Nanobody design against a streptococcal ComR protein

A lysine stood out on one helix of the target, the ComR tetratricopeptide domain-containing protein from Streptococcus, placing a positive charge beside a hydrophobic patch of alanine, phenylalanine and methionine. All structures and binding outcomes described here were computed, not measured in the lab.

Target sequence: MLKPINHQIIEESTNYQHKLVVYVFEAKYYLEVENDKEKVEELYEKAIAFAKMLNDDILVKYLKMEKENDLARF

Starting nanobody: QVQLQESGGGLVQAGGSLRLSCAASGSIISKFDLGWYRQAPGKQRELVAVIVGKDDTYADSVKGRFTISRDNAKNTVYLQMDSLRPEDTAVYYCNADAKTPSLEDYWGQGTQVTVSS

Numbering ran sequentially along each chain, not by an antibody scheme. The lysine was target K52, which shared salt bridges to binder D97 with target K64. Binder L47 and T57 covered the patch, target A49, F50 and M53. Each step was built on and compared with the incumbent, the best design so far.

Following A59I, the binder was predicted to bind less tightly. In CDR2, A59 had grazed target Y16 and M53, and with isoleucine the binder could not be placed reliably. The branched side chain may have lacked room.

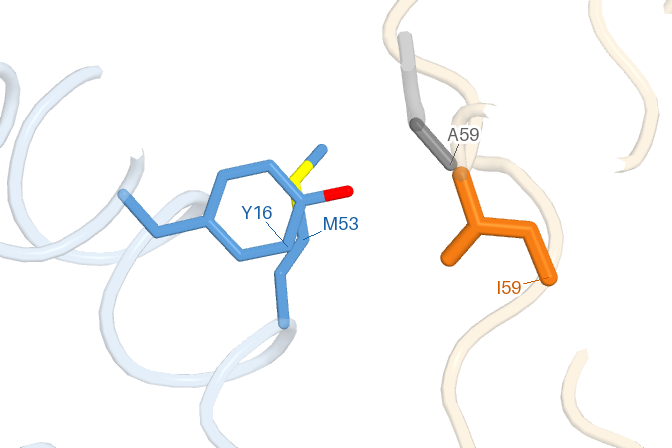
Binder A59I, with the old side chain in gray, the new one in orange, and target Y16 and M53 in blue. Only one of the repeated predictions is pictured each time, with dashes for its possible hydrogen bonds; the text counts only contacts that most of the models share.

D33E seemed binding-neutral in the prediction and was not kept. In CDR1, D33 sat near the like charge of target E45, and the longer but equally acidic glutamate left that pairing in place.

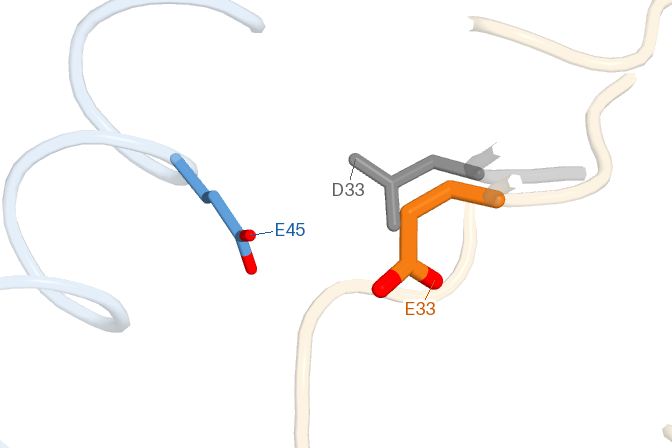
Binder D33E with target E45.

Incorporating D33K, D55S and A59Q was expected to reduce affinity sharply. No dependable complex emerged. Serine could not keep the salt bridge from CDR2 residue D55 to target K46, but the charge reversal at 33 or the bulk at 59 could equally have contributed.

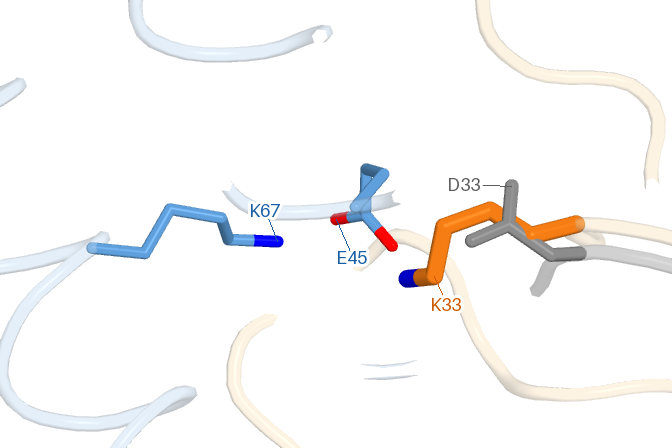
Binder D33K with target E45 and K67.

After Y58D, the modelled binding was weaker. This CDR2 tyrosine had made only glancing contact with target M53, and the variant's placement was uncertain. A charge may have been unwelcome beside methionine, or the ring may have supported the nanobody's own structure.

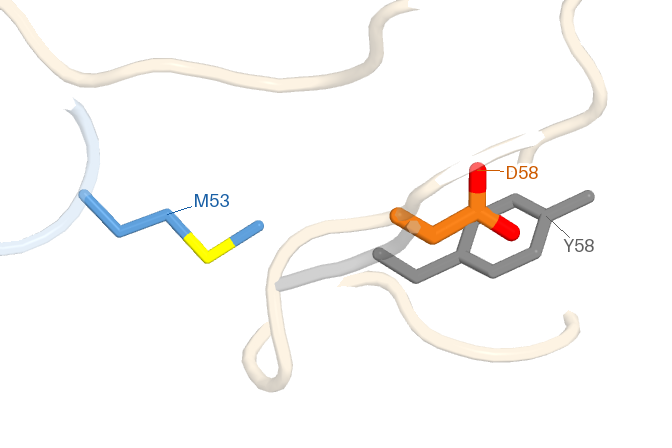
Binder Y58D with target M53.

D97Y appeared to hurt predicted binding. In CDR3, D97 had rested against target K52 and paired with both K52 and K64. The tyrosine variant had no trustworthy binding mode, plausibly because a neutral ring could not replace those salt bridges.

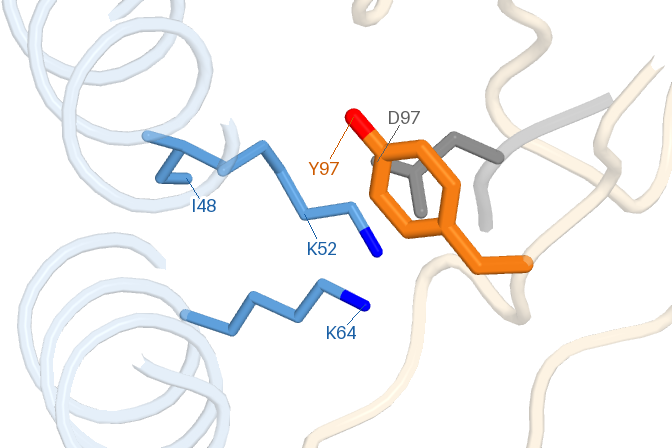
Binder D97Y with target I48, K52 and K64.

Combining D33S, G53E and D97N greatly reduced the computed affinity. The complex was too uncertain to give new contacts. Asparagine removed the charge facing target K52 and K64, while glutamate added an acid where G53 of CDR2 had skirted target E45. Either could have hurt, as could the serine.

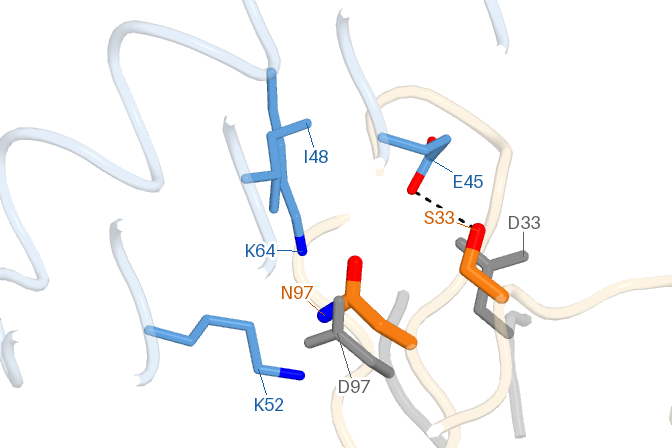
Binder D97N and D33S with target E45, I48, K52 and K64.

Following K31L, T57V and S102G, the binder was expected to bind about as tightly as the incumbent, which stayed. Positions 31 in CDR1 and 102 in CDR3 had no lasting target contact before or after. In CDR2, valine lay against target A49 and F50 as the similarly shaped threonine had.

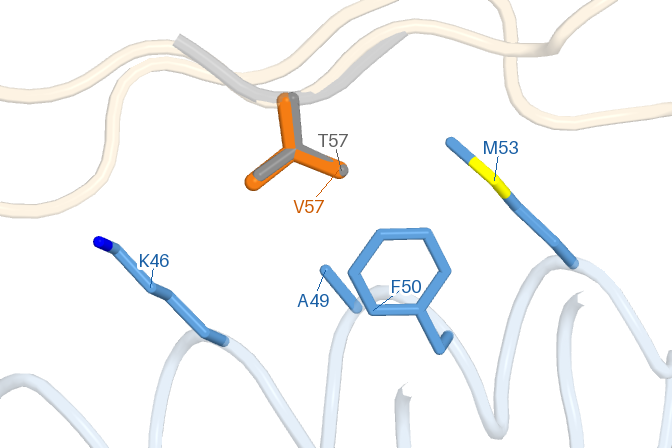
Binder T57V with target K46, A49, F50 and M53.

A step with A59S, D97K and A98L seemed to hurt modelled binding. A98 in CDR3 had made a backbone hydrogen bond to target K64, but the variant could not be positioned with confidence. A lysine at 97 facing target K52 and K64 suggested repulsion, though this step did not separate the changes.

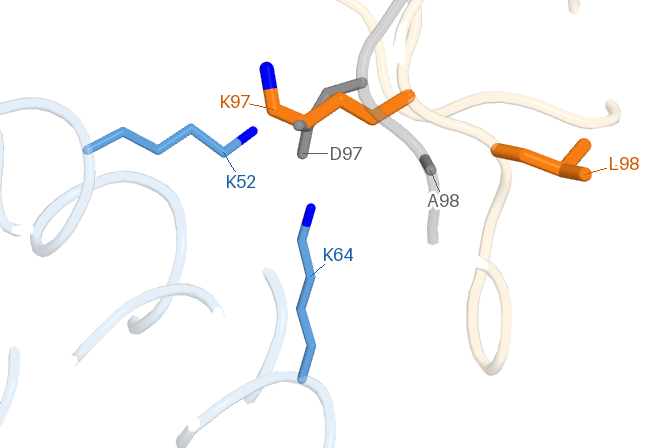
Binder D97K and A98L, laid onto the earlier design's pose, with target K52 and K64.

Incorporating T57K was predicted to reduce affinity. Threonine's packing against target A49 and F50 gave way to an unsettled complex. A long, charged side chain was probably a poor match for that hydrophobic surface.

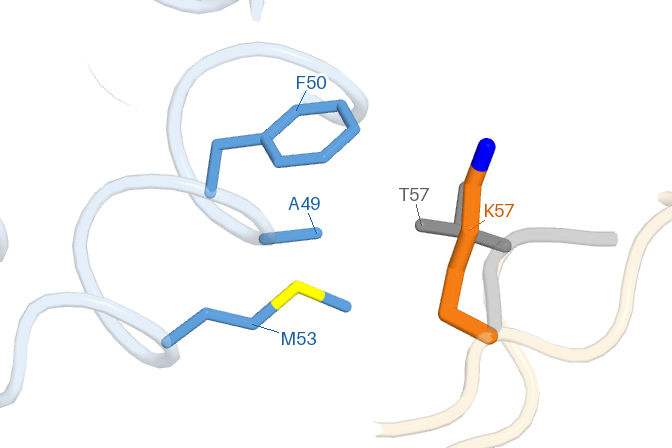
Binder T57K with target A49, F50 and M53.

With G53Y, predicted binding was about as tight as before. Glycine had scarcely reached target E45, whereas tyrosine lay against target E41 and E42 and hydrogen-bonded to E41. The added contacts brought no clear benefit, and the starting design remained the incumbent.

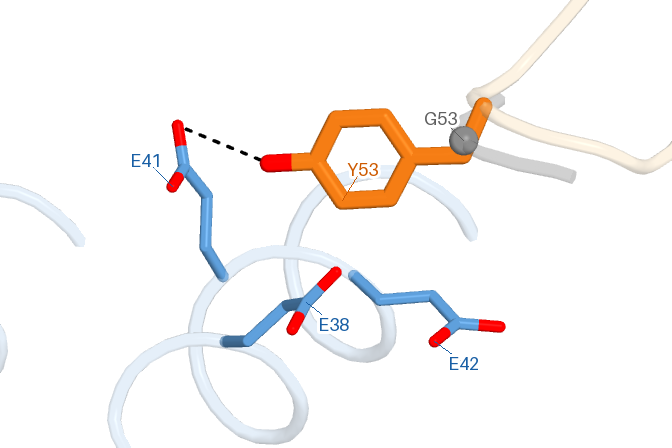
Binder G53Y with target E38, E41 and E42.

A98L alone seemed to help predicted binding greatly, and the variant became the incumbent. Leucine kept alanine's backbone hydrogen bond to target K64 and added no contact of its own, but the nanobody shifted. Binder D33 left target E45, settled against K52 and formed salt bridges with K52 and K64. Binder D55 escaped the like charge of target E42, while binder V52 lost its packing on target K46. The gain probably came from this better matching of charges, although the contacts did not show why leucine caused the shift.

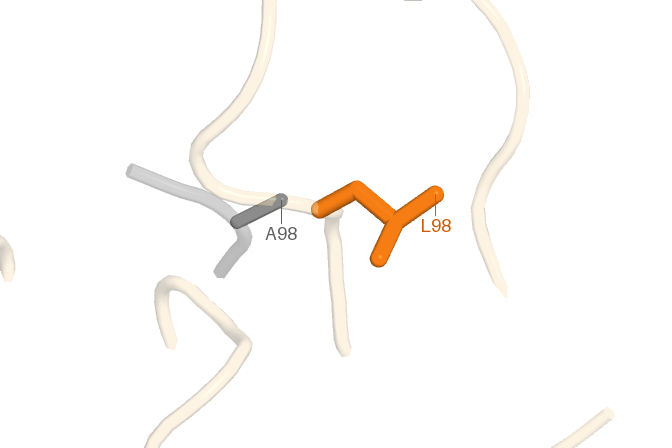
Binder A98L, with no target residue close enough to be drawn.

Incorporating K99Q boosted the computed affinity, and the change was carried forward. Both side chains at this CDR3 position only brushed target K64, so the contacts did not explain the gain. Removing a positive charge near the target's lysines may have eased repulsion.

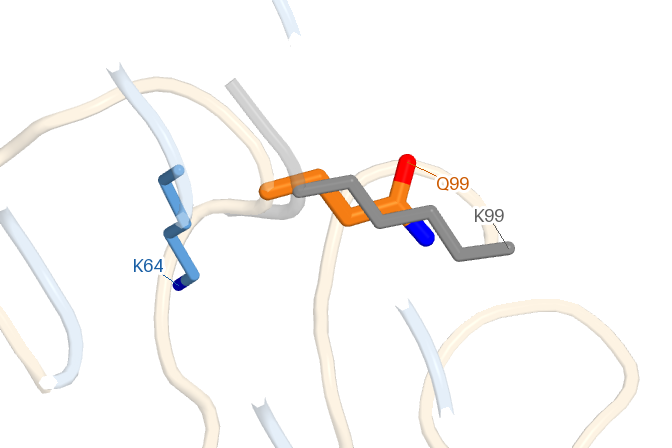
Binder K99Q with target K64.

Following T57V on its own, the binder was predicted to bind far less tightly. Both threonine and valine covered target A49, F50 and M53. Nearby, however, binder D55 stopped packing against target E45 and was left in a like-charge encounter with it. That indirect effect might explain why a change tolerated in an earlier combination was costly here.

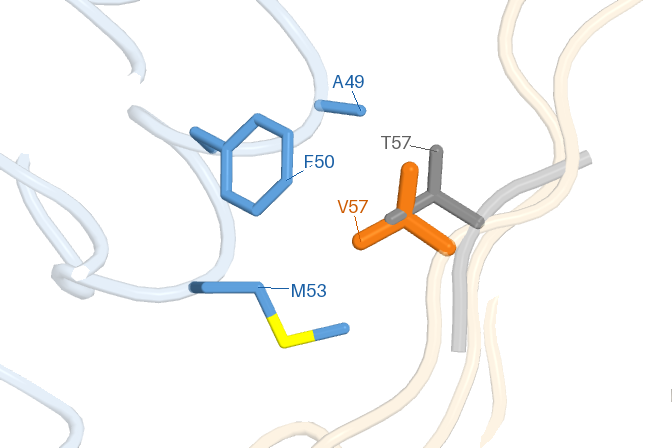
Binder T57V with target A49, F50 and M53.

S102E looked binding-neutral in the prediction and was dropped. Serine had lightly touched target K61, while glutamate held no steady contact. An opposite charge in the neighborhood was evidently not enough to make a salt bridge.

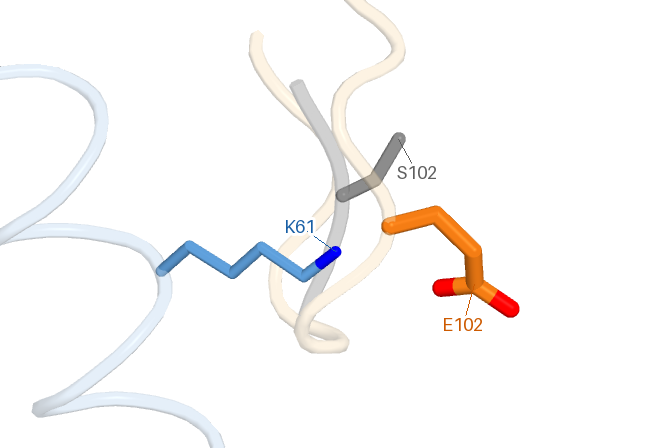
Binder S102E with target K61.

Incorporating D55A, T57V and L103D was expected to boost affinity, and all three entered the incumbent. Alanine at 55 gave up the salt bridge to target K46 but still packed against E45 and K46, and valine at 57 kept threonine's contacts with the hydrophobic patch. In CDR3, L103 had leaned on target D57 and K61, whereas aspartate formed a salt bridge with K61. That bridge may have helped, and losing the acid beside target E45 may have made valine acceptable, but no single change could be credited.

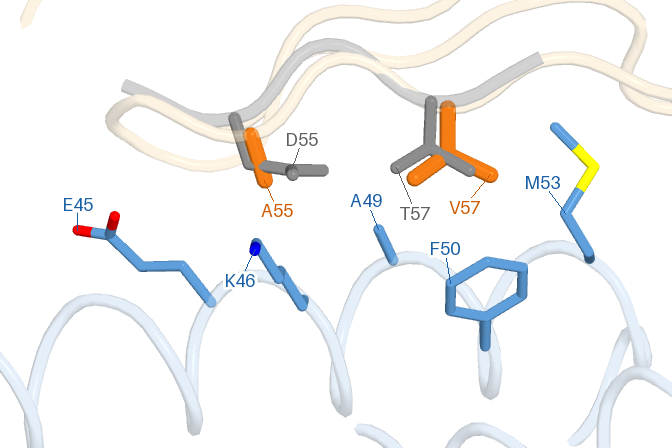
Binder T57V and D55A with target E45, K46, A49, F50 and M53.

After Q99D, the binder was modelled to bind about as tightly as the incumbent, so glutamine stayed. Aspartate likewise only grazed target K64, suggesting that shedding the lysine at 99 had mattered more than supplying an opposite charge.

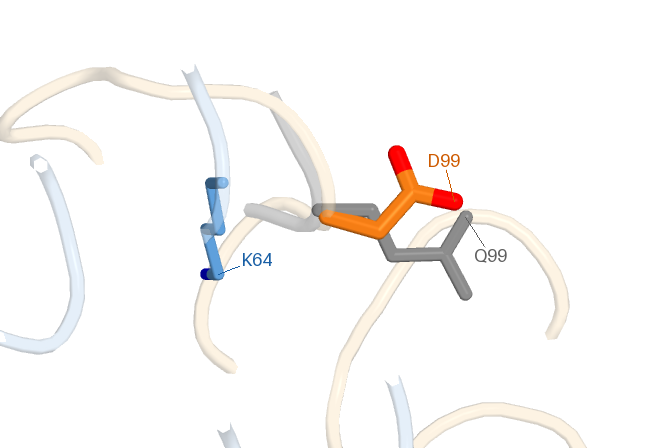
Binder Q99D with target K64.

The best design overall carried D55A, T57V, A98L, K99Q and L103D. It was predicted to bind far better than the start, with a confidently modelled interface.

Final nanobody: QVQLQESGGGLVQAGGSLRLSCAASGSIISKFDLGWYRQAPGKQRELVAVIVGKADVYADSVKGRFTISRDNAKNTVYLQMDSLRPEDTAVYYCNADLQTPSDEDYWGQGTQVTVSS

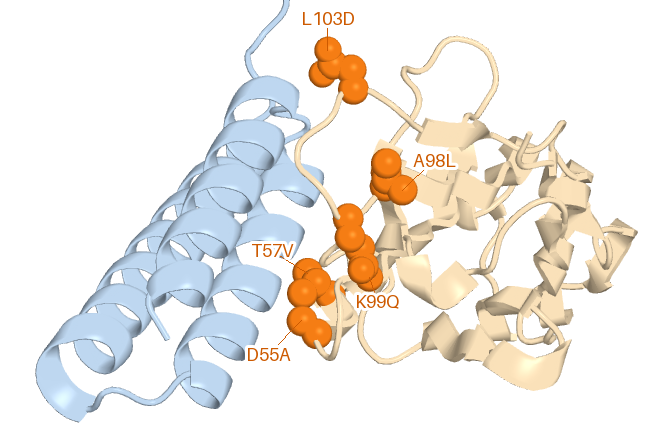
The whole final complex, with the target in pale blue, the binder in pale orange and the side chains that differ from the start as orange spheres.

Overall, the predictions favored acidic side chains that actually reached the target's lysines: binder D33 and D97 at target K52 and K64, and binder D103 at target K61. They favored leucine at binder 98, apparently for the pose it produced, and glutamine or aspartate over lysine at 99. Nonpolar side chains carried most of the remaining interface. Binder L47, V50, V52, A55 and V57 covered the target helix from E45 to M53, and binder P101 lay against target K64, M65 and E68. Binder K54 added a salt bridge to target E38.

The predictions disfavored losing the acid at binder 97, and placing lysine at 57, aspartate at 58 or a bulky residue at 59. Valine at 57 depended on its surroundings, and in the shifted pose it was best avoided while an acid at binder 55 still faced target E45.